A minibinder against the anaerobic ribonucleoside-triphosphate reductase activating protein

An exposed β-strand poses a double problem: its backbone needs hydrogen-bond partners, while its side chains need neighbors of suitable shape and charge. This site on the anaerobic ribonucleoside-triphosphate reductase activating protein from Micrococcales presented such strands, with aliphatic side chains beside a leucine-rich helix and charged loops nearby. All structures and binding effects described here were estimated by computation and would need to be confirmed by experiment.

Target sequence: MTVAEAVGRGGEQSLLGTAPPPPGDGALRWSRFVPATEAEGPGRRAAVWVQGCAVRCPGCFNPQLWAVRGAHSEAPGQLADRWVAAATAAGARGITLLGGEPFDQAGALAVVAEAFRDAGLTVMTFSGYTLERLRVWAATRPDIARLLAATDLLCDGPYLRDLPDTTRPWIGSRNQSIRALTPVYADRVQAIASAGGADSLEVRISRDGTVAVNGWATDAALAALLDDLGIRADRPSTVAVATLEKENPS

Starting binder, 87 residues: MENEIKIPKEIFEEVIKILKENGDVVTLRFPIKGKKIVLDIKLSEEKREVYKETLKELLDIYKEKGYDKIKGMKAGFLIQFLLAYKN

In the starting model, binder residues 26–30 ran along the target strand containing Leu201, Val203 and Ile205. A binder loop led into a second strand, and binder residues 37–43 paired with the target from Gly215 back to Gly209. The binder's third helix lay against target Ile205, Val211 and Leu229.

1. Arg48Met, in the binder's second helix, scored level with the starting design. Arginine had donated a hydrogen bond to the backbone of target Arg207, whereas methionine, which has no side-chain donor, only grazed target Gly209. That bond appeared dispensable, but the mutation offered no gain and was not kept.

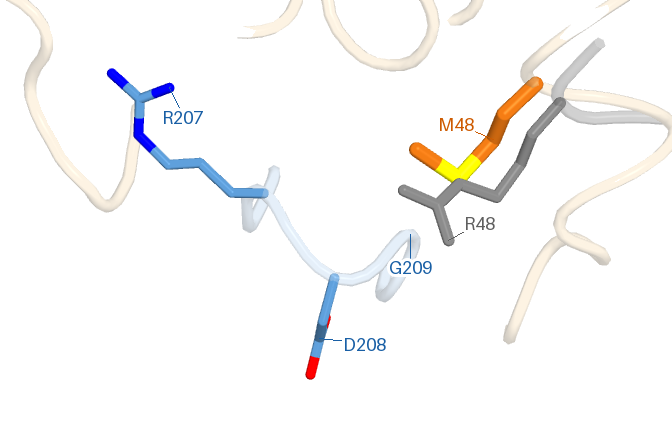
Binder Arg48Met beside target Arg207, Asp208 and Gly209, with the old side chain in gray, the new in orange and target residues in blue. Throughout, dashed lines are the polar contacts of just the one model drawn; only those that persist from model to model count as bonds in the text.

2. Thr27Arg, in the binder's first strand, was neither favored nor disfavored by the calculation and was set aside. Arginine kept threonine's packing against target Glu202 and added target Arg204, but lost the hydrogen bonds to target Glu245 and Glu247 and approached the positive charge of target Arg44. Gains and losses may have cancelled.

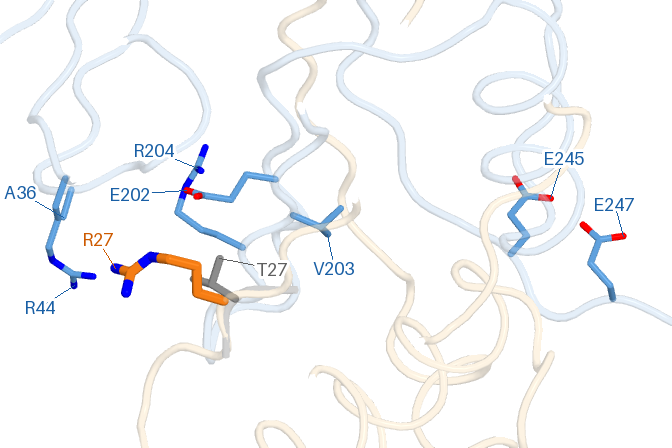
Binder Thr27Arg with target Arg44, Glu202, Arg204, Glu245 and Glu247.

3. The double mutant Lys36Leu and Leu43Pro matched the starting design in silico and did not replace it. In the binder loop, Leu36 gave up a salt bridge to target Glu40 and lay against target Phe61, Leu98 and Trp216. In the second strand, Pro43, which lacks an amide hydrogen, lost the backbone bond to target Gly209 but met target Val211 and Leu229. Each position traded a polar contact for nonpolar ones, and their separate effects were unresolved.

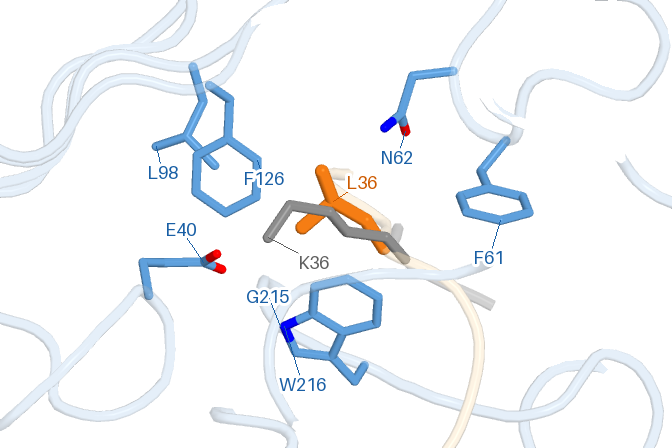
Binder Lys36Leu with target Glu40, Phe61, Leu98, Phe126 and Trp216.

4. Lys74Ile scored below the starting design. This lysine, in the loop before the binder's third helix, had formed a salt bridge with target Asp228, and the mutant could not be placed reliably on the target. Loss of the charge pair was a plausible cause, since isoleucine offers a carboxylate no polar partner.

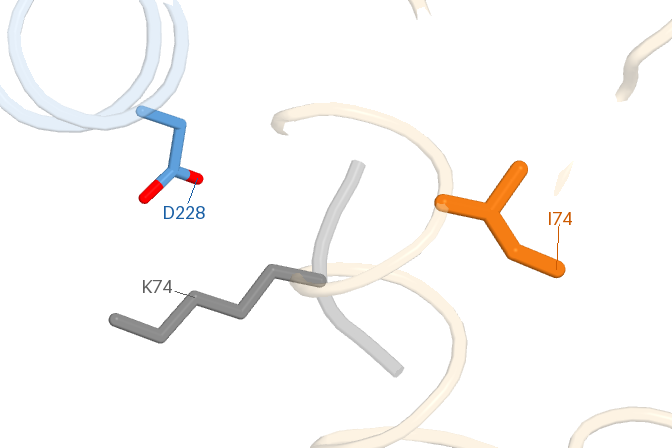
Binder Lys74Ile beside target Asp228, with the mutant laid onto the earlier design's pose.

5. Leu43Ile outperformed the starting design in silico. The second strand retained its backbone hydrogen bond to target Gly209, and binder Lys42 and Arg48 now also rested against that glycine. β-Branched residues suit extended backbones, so isoleucine may have settled the end of the strand. This mutant became the best design so far, and Ile43 was carried forward.

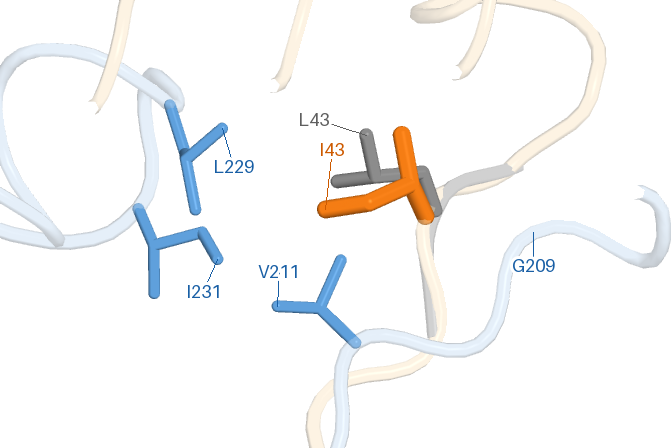
Binder Leu43Ile with target Gly209, Val211, Leu229 and Ile231.

6. Val26Glu together with Ile37Leu was disfavored by the calculation relative to the Ile43 design. Just before the first strand, binder Glu26 preserved the backbone bond to target Ile205. In the loop, binder Leu37 stayed bonded to target Gly215 and in contact with Val213, but exchanged target Leu201 and Leu222 for Ala217. Either the added charge or the altered hydrophobic fit could have been responsible.

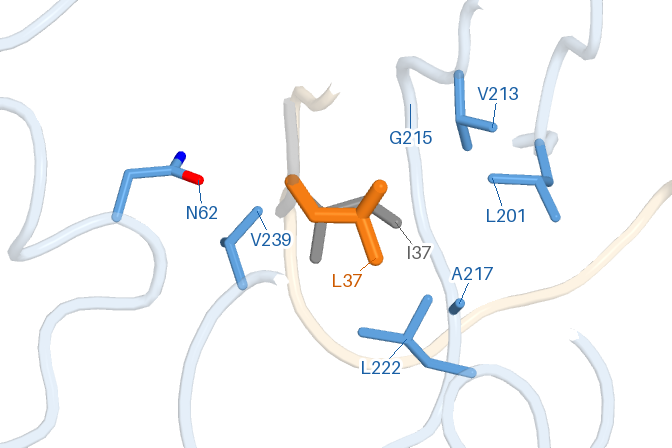
Binder Ile37Leu with target Leu201, Val213, Gly215, Ala217 and Leu222.

7. A mutant combining Lys6Arg and Ile79Tyr underperformed the best design so far in silico. From the third helix, binder Ile79 had nestled among target Val203, Ile205, Val211 and Leu229, whereas tyrosine made no lasting contact. Near the binder's amino terminus, Arg6 gained a backbone bond to target Ala240 where lysine had no steady partner. The aliphatic patch probably accommodated a large, hydroxyl-bearing ring poorly, although the pairing left the cause uncertain.

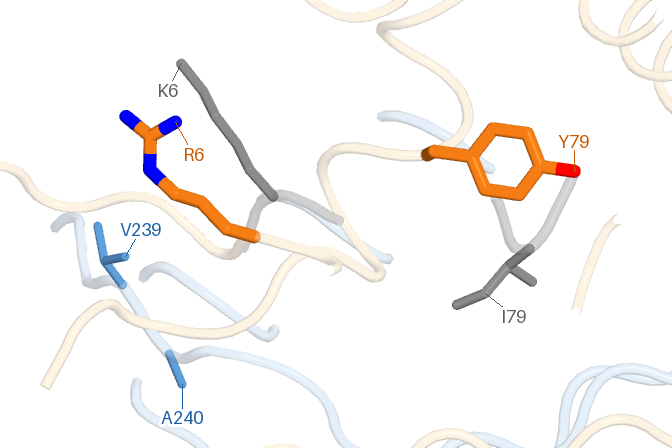
Binder Ile79Tyr and Lys6Arg with target Val239 and Ala240, the old binder laid onto the new pose.

8. With Glu2Asp and Phe30Glu, the binder scored below the best design so far. Position 2 had no steady contact in either model. In the first strand, Glu30 lost the backbone bond to target Leu201 and lay against target Ala217. The binder shifted, so that its Asp24 paired with target Ile205 instead of Arg207, and its Val26 with target Val203. A carboxylate beside a hydrophobic surface may have prompted this slip in strand register, though neither mutation was tested alone.

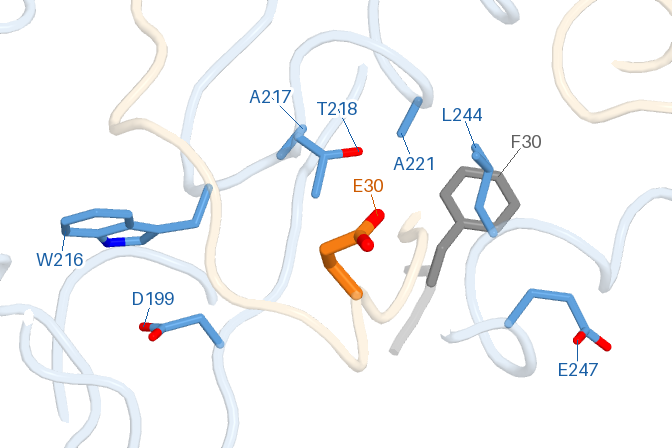
Binder Phe30Glu with target Asp199, Trp216, Ala217 and Thr218, the old binder laid onto the new pose.

9. Lys33Ala with Ile37Ser was strongly disfavored by the calculation, and no dependable bound arrangement emerged. Binder Lys33 had formed a salt bridge with target Asp199 and hydrogen bonds to the backbone of target Arg168 and Ile171. Binder Ile37 had covered target Leu201, Val213 and Leu222. The shorter side chains presumably stripped the loop of both polar and hydrophobic support, in unknown proportions.

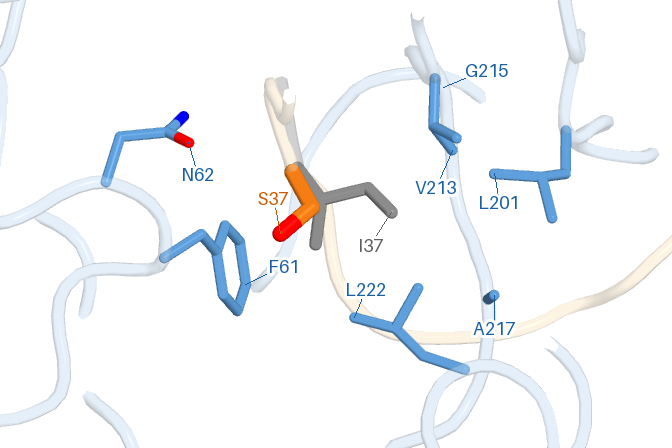
Binder Ile37Ser with target Leu201, Val213, Gly215 and Leu222.

10. Gly34Lys scored far below the best design so far, and its position on the target was left uncertain. The binder's glycine had only brushed target Phe61, Trp216, Ala217 and Thr218, so lost contacts hardly explained the result. Glycine permits tight turns and close approaches that other residues resist, and the loop may have depended on that freedom.

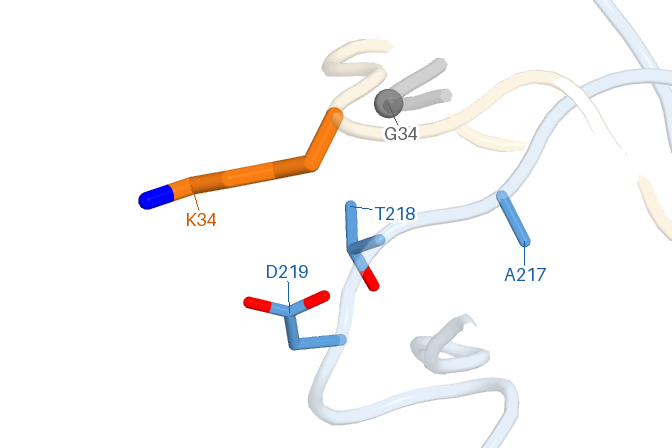
Binder Gly34Lys with target Ala217, Thr218 and Asp219.

11. Asn22Gln, in the loop after the binder's first helix, made no appreciable difference in silico and was not retained. Asparagine had hydrogen-bonded to target Arg207, while the longer glutamine found no regular partner. The bond therefore seemed to contribute little.

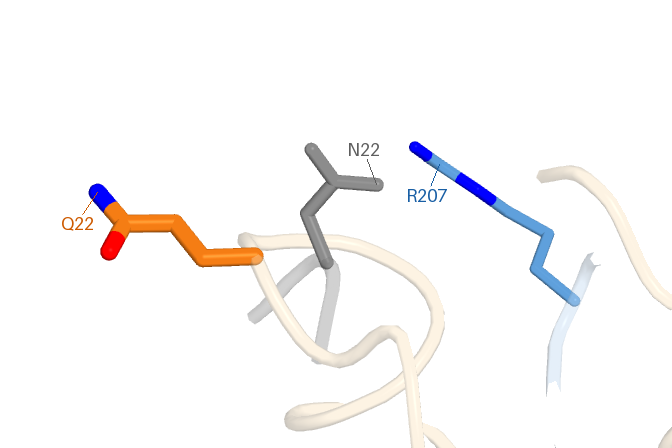
Binder Asn22Gln beside target Arg207.

12. Lys33His scored on a par with the best design so far, which stayed unchanged. Histidine surrendered the salt bridge to target Asp199 and the bonds to target Arg168 and Ile171, while its backbone bonded to that of target Thr218. The loop could apparently manage without this lysine. That pointed toward Ile37Ser as the greater liability in mutant 9, although alanine need not behave like histidine.

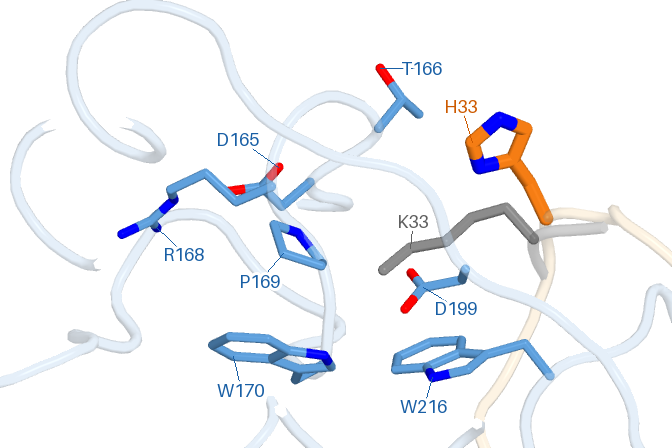
Binder Lys33His with target Thr166, Arg168, Asp199 and Trp216.

13. Thr27Tyr underperformed the best design so far in silico. The binder's threonine had rested on target Glu202 and Arg204, but tyrosine left both and made only glancing contact with target Val203. Binder Ile32 also lost its backbone bond to target Ser200. Since arginine had been tolerated here, the rigid ring seemed a likelier problem than size alone.

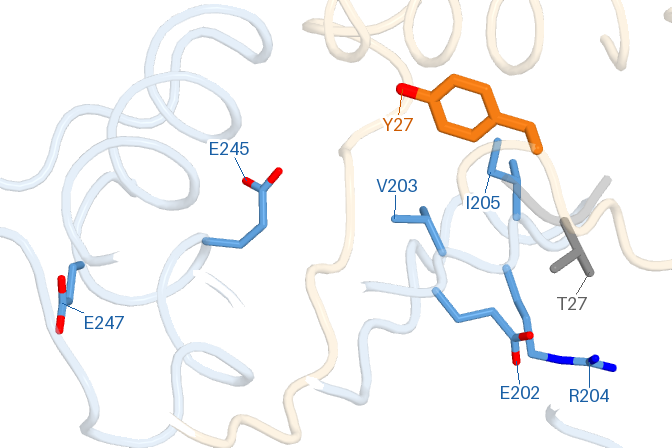
Binder Thr27Tyr with target Glu202, Val203 and Arg204.

14. Val26Asn combined with Lys36Ser scored far above the best design so far and replaced it, both mutations joining Ile43. Binder Asn26 kept the backbone bond to target Ile205. Binder Ser36 kept its backbone bond to target Asn62 and contact with Trp216, but relinquished the salt bridge to target Glu40 and the packing against Phe61 and Phe126. Elsewhere, binder Lys33 reached target Thr166 and Thr167 and binder Glu2 bonded to target Thr218, while some hydrogen bonds to target Arg207 disappeared. These contacts did not readily explain so large a gain. Serine may have relieved crowding among the aromatic rings, or asparagine may have suited its loop better, but neither could be credited separately.

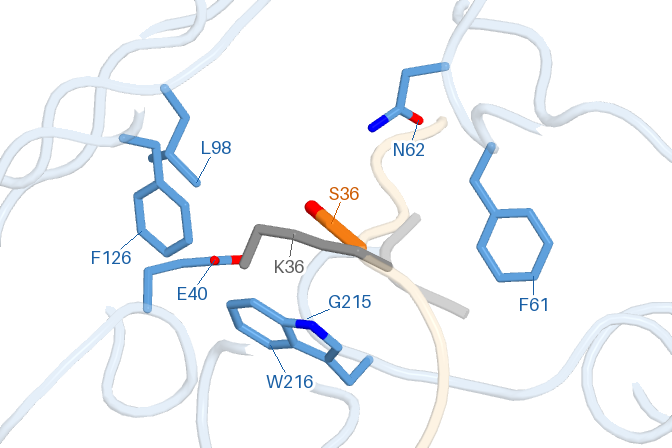
Binder Lys36Ser with target Glu40, Phe61, Asn62, Phe126 and Trp216.

15. Val38Tyr, in the binder's second strand, was disfavored by the calculation against this new design. Like valine, tyrosine lay against target Arg32 and Trp49, and it added contact with target Leu65 and a hydrogen bond to target Ser31. However, the backbone bonds to target Asn62 and Gln64 were lost, suggesting that the ring gained its contacts at the expense of main-chain fit.

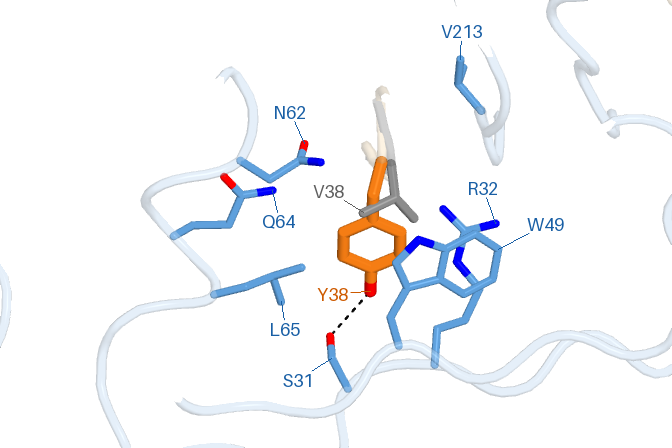
Binder Val38Tyr with target Ser31, Arg32, Trp49, Asn62, Gln64 and Leu65.

16. Ile37Leu, made alone, scored below the best design so far. The backbone bond to target Gly215 survived, but the side chain moved from target Leu222 to Phe61, Leu201 and Ala217. Mutant 6 had also lost the Leu222 contact, which suggested that branching pattern mattered here even between isomeric side chains.

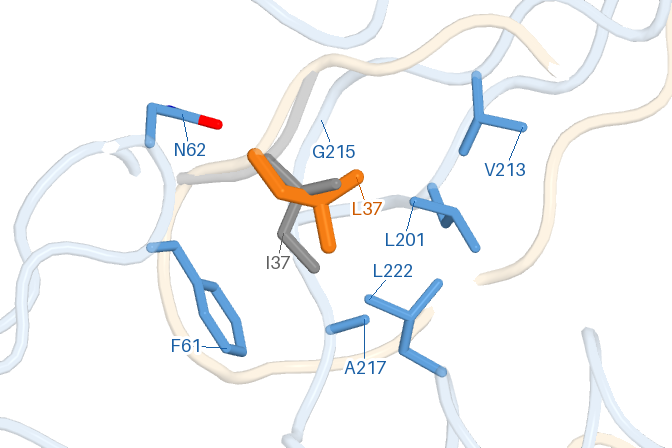
Binder Ile37Leu with target Phe61, Leu201, Gly215, Ala217 and Leu222.

The best design overall was mutant 14, carrying Val26Asn, Lys36Ser and Leu43Ile. It scored far above the starting design, and its interface was predicted with confidence.

Final binder: MENEIKIPKEIFEEVIKILKENGDVNTLRFPIKGKSIVLDIKISEEKREVYKETLKELLDIYKEKGYDKIKGMKAGFLIQFLLAYKN

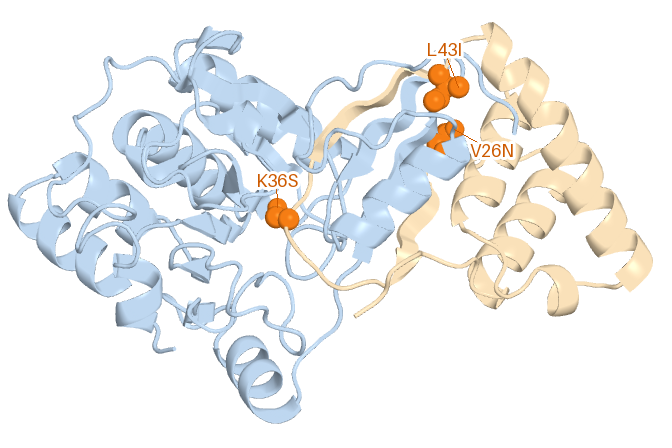
The final complex, with the target in pale blue, the binder in pale orange and the side chains that differ from the start as orange spheres.

The predictions favored a binder that paired its backbone with both target strands, using residues 26, 28 and 30 against target Ile205, Val203 and Leu201, and residues 37, 39, 41 and 43 against target Gly215, Val213, Val211 and Gly209. Along these binder segments they favored compact β-branched side chains: threonine at 27, valine at 38, and isoleucine over leucine at 37 and 43. They also favored glycine at 34, the small polar residues Asn26 and Ser36 taken together, and lysine at 74 opposite target Asp228. Paired mutations gave more tentative support to hydrophobic Phe30 and aliphatic Ile79, while binder positions 22, 33 and 48 each tolerated losing their polar contacts. The changes to avoid, by these calculations, were tyrosine at 27 or 38, lysine at 34, leucine at 37 and isoleucine at 74, and probably also glutamate at 30, serine at 37 and tyrosine at 79.